# Fitting an antibody to the strand edge of a bacterial RNA-binding protein

A proline ends the target chain, and in the starting model side chains from both antibody chains gather around its ring. The target is a bacterial RNA-binding protein, or possibly one domain of it, and the binder is an antibody Fv. Every structure and binding effect described here is a computational prediction, not a measurement.

Target sequence: MTTLAFALDGEYIELKSLLKLTDLVSSGGEAKVVIDDGQVTVDGQVETRKACKIRLGQVVEFAGTRILIEAP

Starting design: VH: EVQLLESGGGLVQPGGSLRLSCAASGFTFRKNVMSWVRQAPGKGLEWVSSIVDIDDSTYYADSVKGRFTISRDNSKNTLYLQMNSLRAEDTAVYYCARFPLIVPVGEPMEPVWGQGTTVTVSS VL: QAVLTQPASLSASPGASASLTCTLRSGFSVGSYNIYWYQQKPGSPPQYLLRYRSDSDKQQGSGVPSRFSGSKDASANAGILLISGLQSEDEADYYCMIYRNYGDVFGGGTKLTVL

Binder residues are marked HC (heavy chain) or LC (light chain), and all others belong to the target. Numbering runs sequentially along each chain.

At the start, CDR-H3 pairs with a target strand through backbone hydrogen bonds to T3, A5 and A7. HC R30 and HC K31 form salt bridges with D23, while the light chain meets D9 and the terminal A71 and P72. Each round makes its swaps in the best design so far and is judged against it.

## The hydrophobic patch around L21

Round 1 combines HC I102D with LC N34W. The isoleucine rests against L4, F6, L21 and T22, while the asparagine hydrogen-bonds to the backbone of A71 and P72 and touches the proline.

The modelled interface deteriorates sharply, and the antibody can no longer be placed reliably. Burying a charge among hydrophobic residues is probably costly, and tryptophan cannot reproduce an amide's hydrogen bonding, so either swap could be responsible.

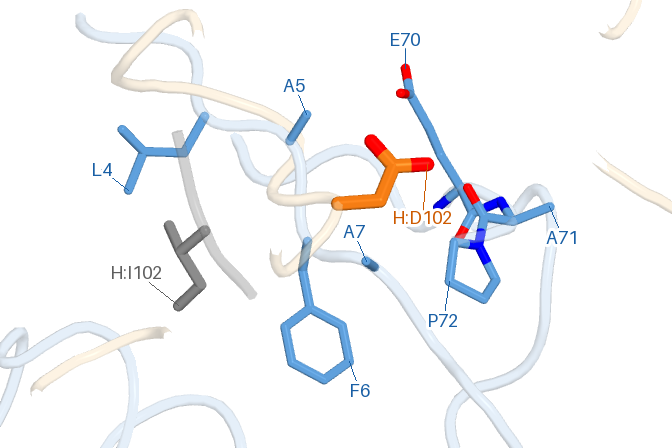
HC I102D overlaid on the earlier pose, with the old side chain gray, the new one orange, and target residues including L4, F6 and P72 blue. In every panel, a dashed line is a polar contact in that particular model; the description keeps to bonds found in a majority of the models.

Round 2 tries HC D53N and LC G103P. The aspartate only grazes L21, as the glycine does D9.

This variant is a much poorer predicted binder, with no dependable binding geometry. Such faint original contacts do not explain the loss, though proline may restrict a loop that needs glycine's flexibility.

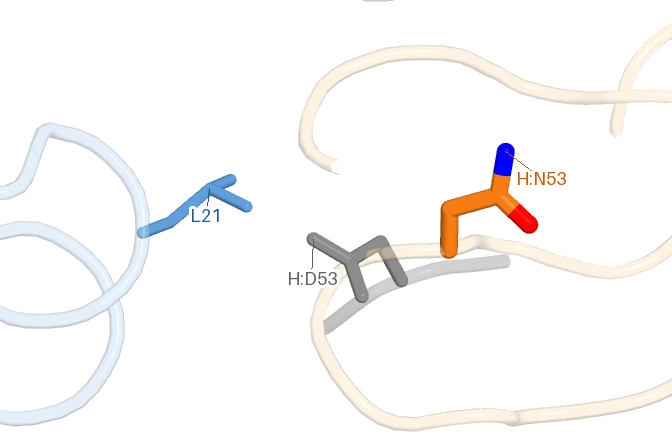
HC D53N overlaid on the earlier pose, beside target L21.

Round 3 pairs HC D53I with HC P100K, replacing residues that brush L21 and A7, respectively.

The modelled interface deteriorates. Neither new side chain keeps a steady hold on the target, and HC M109 loses A7, although LC R53 gains contact with A71. Removing the proline may loosen CDR-H3, but its effect cannot be separated from that of losing the aspartate.

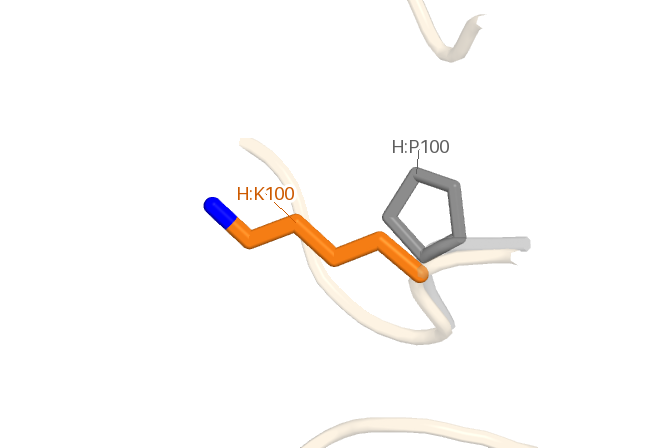
HC P100K, with no target residue near enough to be drawn.

## The D9 loop, the strand and the chain's end

Round 4 makes the neighbouring swaps LC Y102N and LC G103R. The tyrosine lies against D9 and hydrogen-bonds to it through its own backbone, whereas the glycine hardly reaches it.

The result is a far poorer predicted binder. LC N102 keeps the backbone bond but loses the packing, the arginine only skims D9, and LC Y99 gains contact with that aspartate. Losing the aromatic ring, the flexible glycine or both is the likely cost.

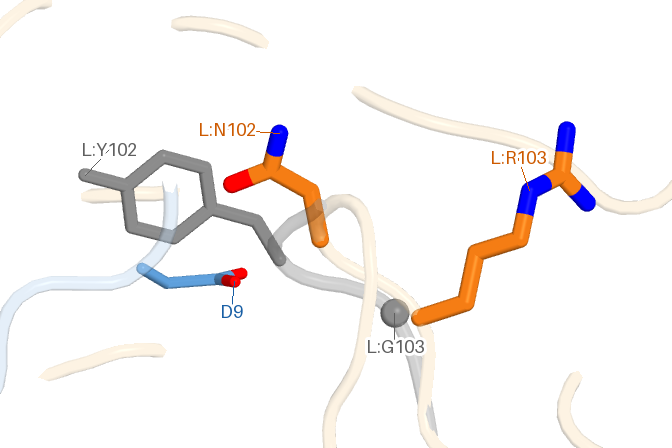
LC Y102N and LC G103R beside target D9.

Round 5, still working from the starting design, introduces HC M109F and LC Y99K. The methionine lies over A5 and A7, and the tyrosine against P72.

The modelled interface improves, and both swaps are carried forward. HC F109 spans A5, F6 and A7, while LC K99 still meets P72. Elsewhere, HC L101 gains F6 and HC V105 gains L68, though HC I102 leaves T22. Broader nonpolar contact along the strand may explain the gain, but neither swap can take sole credit.

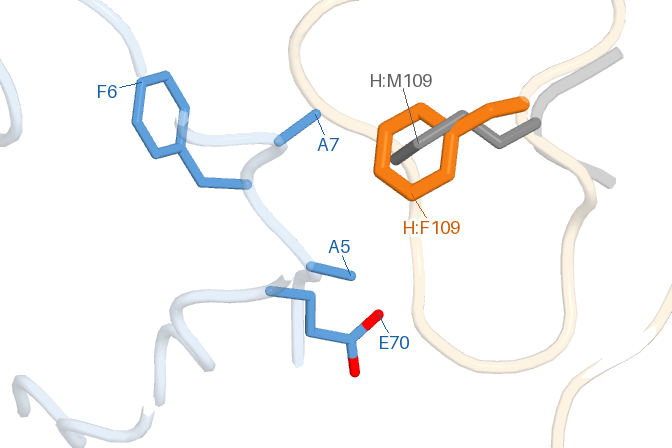
HC M109F with target A5, F6, A7 and E70.

Round 6 tests HC D53K with LC R53Y. At this stage the aspartate has no lasting target contact, and the arginine just reaches A71.

The modelled interface deteriorates greatly. The lysine finds no steady partner, the tyrosine remains at the fringe of A71, and HC I54 loses F6. These small changes explain little, although reversing a charge might disturb CDR-H2.

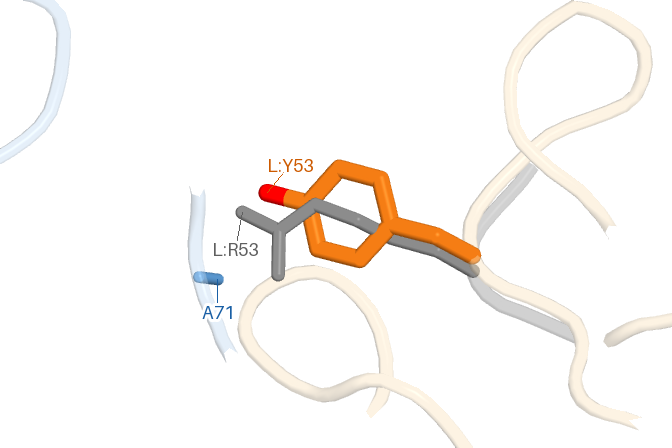
LC R53Y beside target A71.

## The strand from T3 to A7 and its neighbour E70

Round 7 brings in HC I102V and HC V103Y. The isoleucine now contacts L4 and F6, and the valine pairs backbone to backbone with A5.

This is a better predicted binder and becomes the best design so far. HC V102 settles against L21 and T22, while HC Y103 keeps the backbone bond and adds packing against A5. HC D53 gains L21 and LC R53 gains A71, but HC K31 loses L21, HC I54 loses I13 and HC F109 loses A5. The smaller hydrophobic residue and its larger neighbour may together let the loop seat differently.

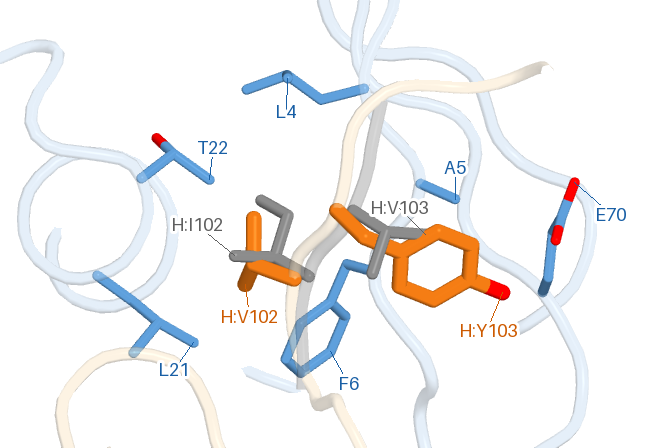
HC I102V and HC V103Y among target L4, A5, F6, L21, T22 and E70.

Round 8 makes HC Y103A and LC R100K. The tyrosine covers A5 and bonds to its backbone, while the arginine has only a glancing contact with D9.

The modelled interface deteriorates. Alanine retains the backbone bond without covering A5, and the lysine stays as peripheral as the arginine. HC D53 and HC L101 lose L21, and HC V105 loses A5, although HC R30 gains a bond to the K20 backbone. This suggests that a large side chain at HC 103 supports the surrounding packing.

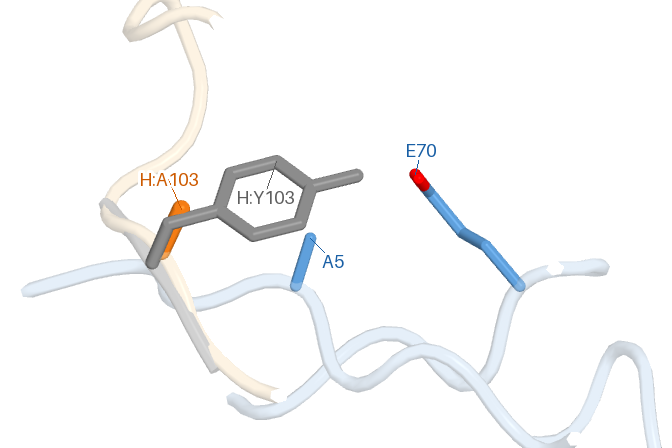
HC Y103A with target A5 and E70.

Round 9 joins HC V105L to LC K99H. The valine pairs with the T3 backbone and nestles against T3, L4 and A5, and the lysine touches P72.

The pair gives a poorer predicted binder. Leucine keeps its hold on T3 but trades L4 and A5 for L68. Histidine still meets P72, and HC I54 regains I13. Valine, which branches close to the backbone and favors extended strands, plausibly fits better here, though the histidine may also contribute.

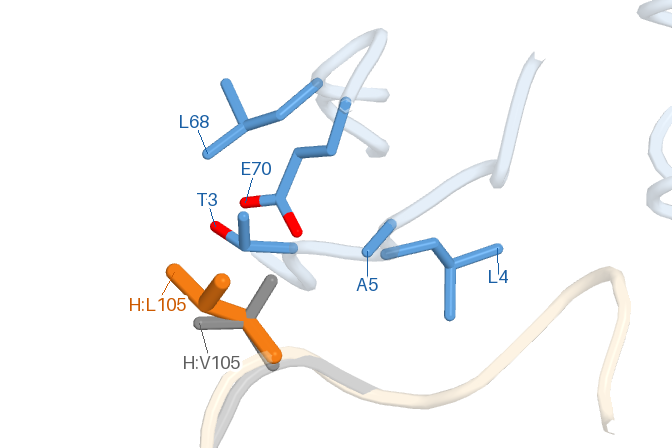
HC V105L with target T3, L4, A5, L68 and E70.

Round 10 introduces HC Y103R and LC N34R. The tyrosine sits on A5, and the asparagine bonds to the backbone of A71 and P72.

The modelled interface holds about level, and the swaps are not kept. Both arginines form salt bridges with E70. HC R103 preserves the A5 contacts and HC V102 gains L4, while LC R34 keeps the A71 bond but gives up P72. The new charge pairs may only offset that loss and the cost of stripping water from charged groups.

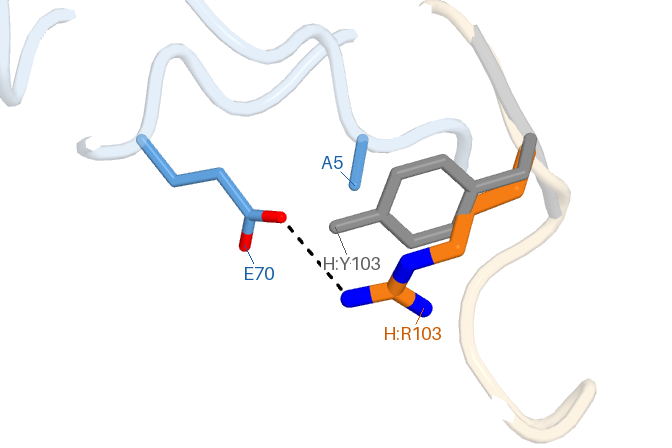
HC Y103R with target A5 and E70.

## From the terminal proline across to D9

Round 11 tries LC N34M and LC N101H. The first asparagine holds the backbone of A71 and P72, and the second bonds to D9 through its own backbone.

The variant is a poorer predicted binder. Histidine preserves the D9 bond, but methionine loses the terminal hydrogen bonds and scarcely reaches P72. LC R53 picks up a bond to the A71 backbone, and HC I54 touches I13. The likeliest cost is the missing polar group at LC 34.

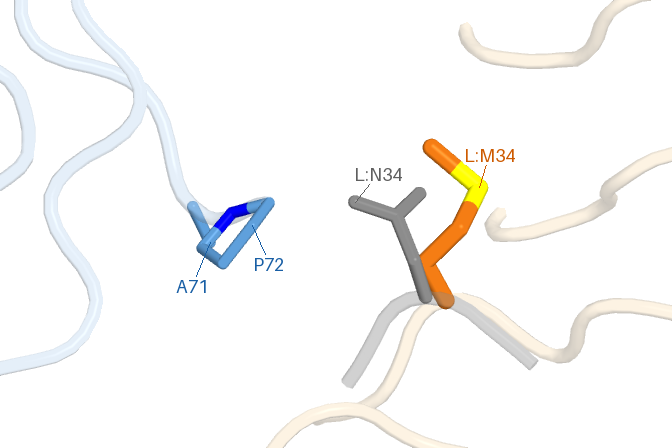
LC N34M beside target A71 and P72.

Round 12 makes a single swap, HC F109A. Although the phenylalanine lies along the strand in round 5, it has no persistent target contact in the best design so far.

The modelled interface improves, and the alanine is kept. It makes no steady contact either, so direct interactions do not explain the gain. Perhaps removing an idle, bulky ring gives CDR-H3 room to settle. A position can be worth revisiting once its surroundings change.

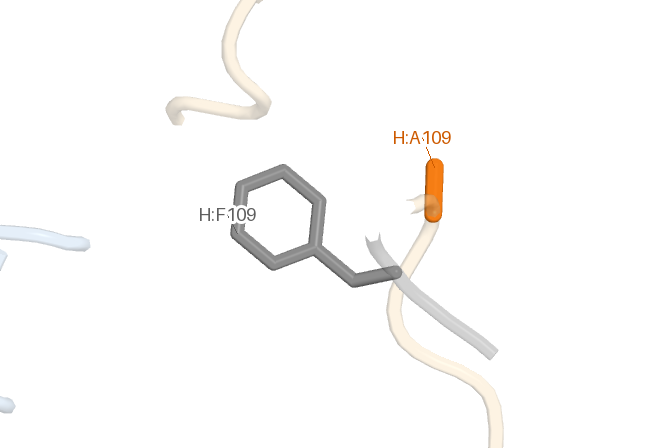
HC F109A, with no target residue within drawing distance.

Round 13 tests LC Y102D alone. The tyrosine now lies across D9 and G10, with its backbone still bonded to D9.

The modelled interface deteriorates severely, leaving the antibody's placement uncertain. Aspartate removes the broad ring and would put a negative charge beside D9, so lost packing and repulsion probably combine.

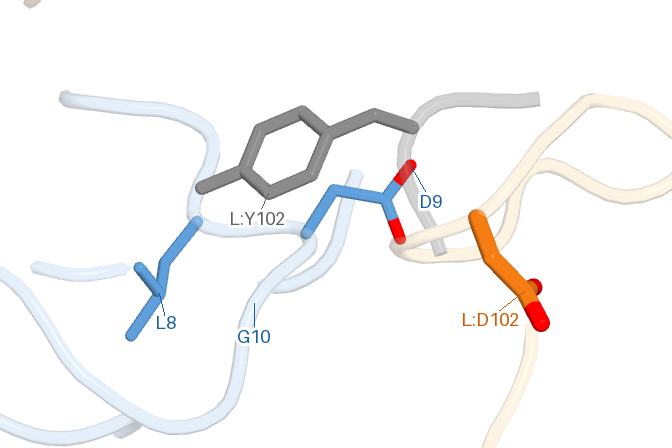
LC Y102D overlaid on the earlier pose, near target L8, D9 and G10.

Round 14 replaces the same tyrosine over D9 and G10, this time through LC Y102R.

The outcome is a poorer predicted binder, though less so than with aspartate. Arginine keeps the D9 contacts and adds a bond to its backbone, but does not cover G10. LC N101 loses its D9 bond, HC K31 loses T22 and HC V105 loses L68, while HC V102 gains F6. A complementary charge apparently cannot replace the ring's fit against this loop.

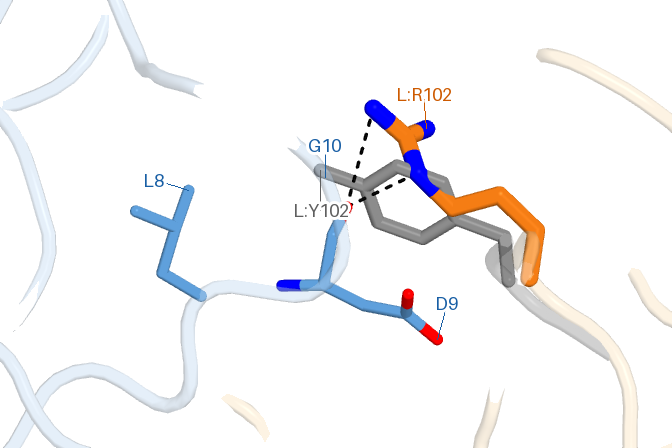
LC Y102R near target L8, D9 and G10.

Round 15 combines HC V105L with LC N101Y. The valine bonds to the T3 backbone and contacts T3, L4, A5 and L68, while the asparagine's backbone bonds to D9.

This is a much poorer predicted binder, and the model offers no trustworthy arrangement from which to read contacts. Leucine again accompanies a loss, consistent with a preference for valine, but the bulky tyrosine may also disrupt CDR-L3.

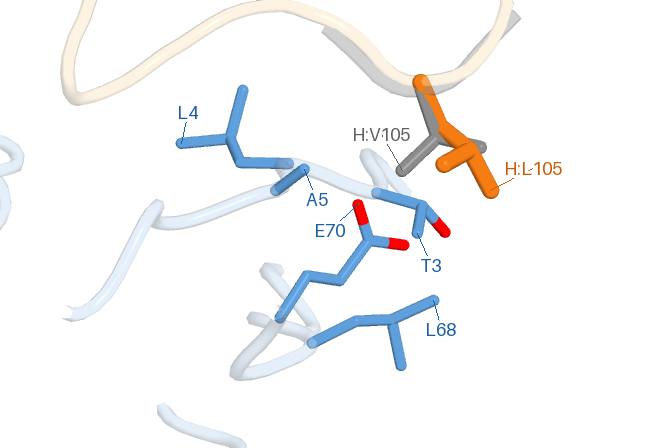
HC V105L overlaid on the earlier pose, with target T3, L4, A5, L68 and E70.

## The whole interface

The best design overall comes from round 12 and is a far better predicted binder than the start. It carries HC I102V, HC V103Y, HC M109A and LC Y99K.

Final design: VH: EVQLLESGGGLVQPGGSLRLSCAASGFTFRKNVMSWVRQAPGKGLEWVSSIVDIDDSTYYADSVKGRFTISRDNSKNTLYLQMNSLRAEDTAVYYCARFPLVYPVGEPAEPVWGQGTTVTVSS VL: QAVLTQPASLSASPGASASLTCTLRSGFSVGSYNIYWYQQKPGSPPQYLLRYRSDSDKQQGSGVPSRFSGSKDASANAGILLISGLQSEDEADYYCMIKRNYGDVFGGGTKLTVL

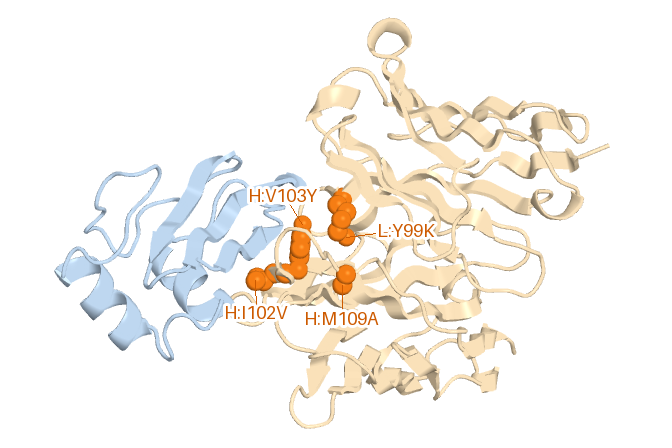
The final complex, with the target pale blue, the binder pale orange and side chains that differ from the start as orange spheres.

The predictions favor a CDR-H3 that pairs with the target strand, using the backbones of HC 101, 103 and 105 to hold A7, A5 and T3. They favor a compact hydrophobic residue at HC 102 against L21 and T22, and valine at HC 105. HC 103 appears to need a side chain large enough to cover A5, and the final tyrosine also hydrogen-bonds to E70. With that loop in place, alanine suits HC 109 better than phenylalanine.

Around this core, the favored design keeps HC R30 and HC K31 opposite D23, a hydrogen-bonding side chain at LC 34 beside the terminal backbone, and tyrosine at LC 102 over D9 and G10.

The clearest predicted liability is a charged replacement for LC Y102, especially an acidic one. Paired swaps also argue, less firmly, against an acid at HC 102, leucine at HC 105, and replacing HC D53, LC N101 or LC G103. Additional salt bridges or hydrogen bonds bring no predicted gain in the variants that give up existing packing to make them.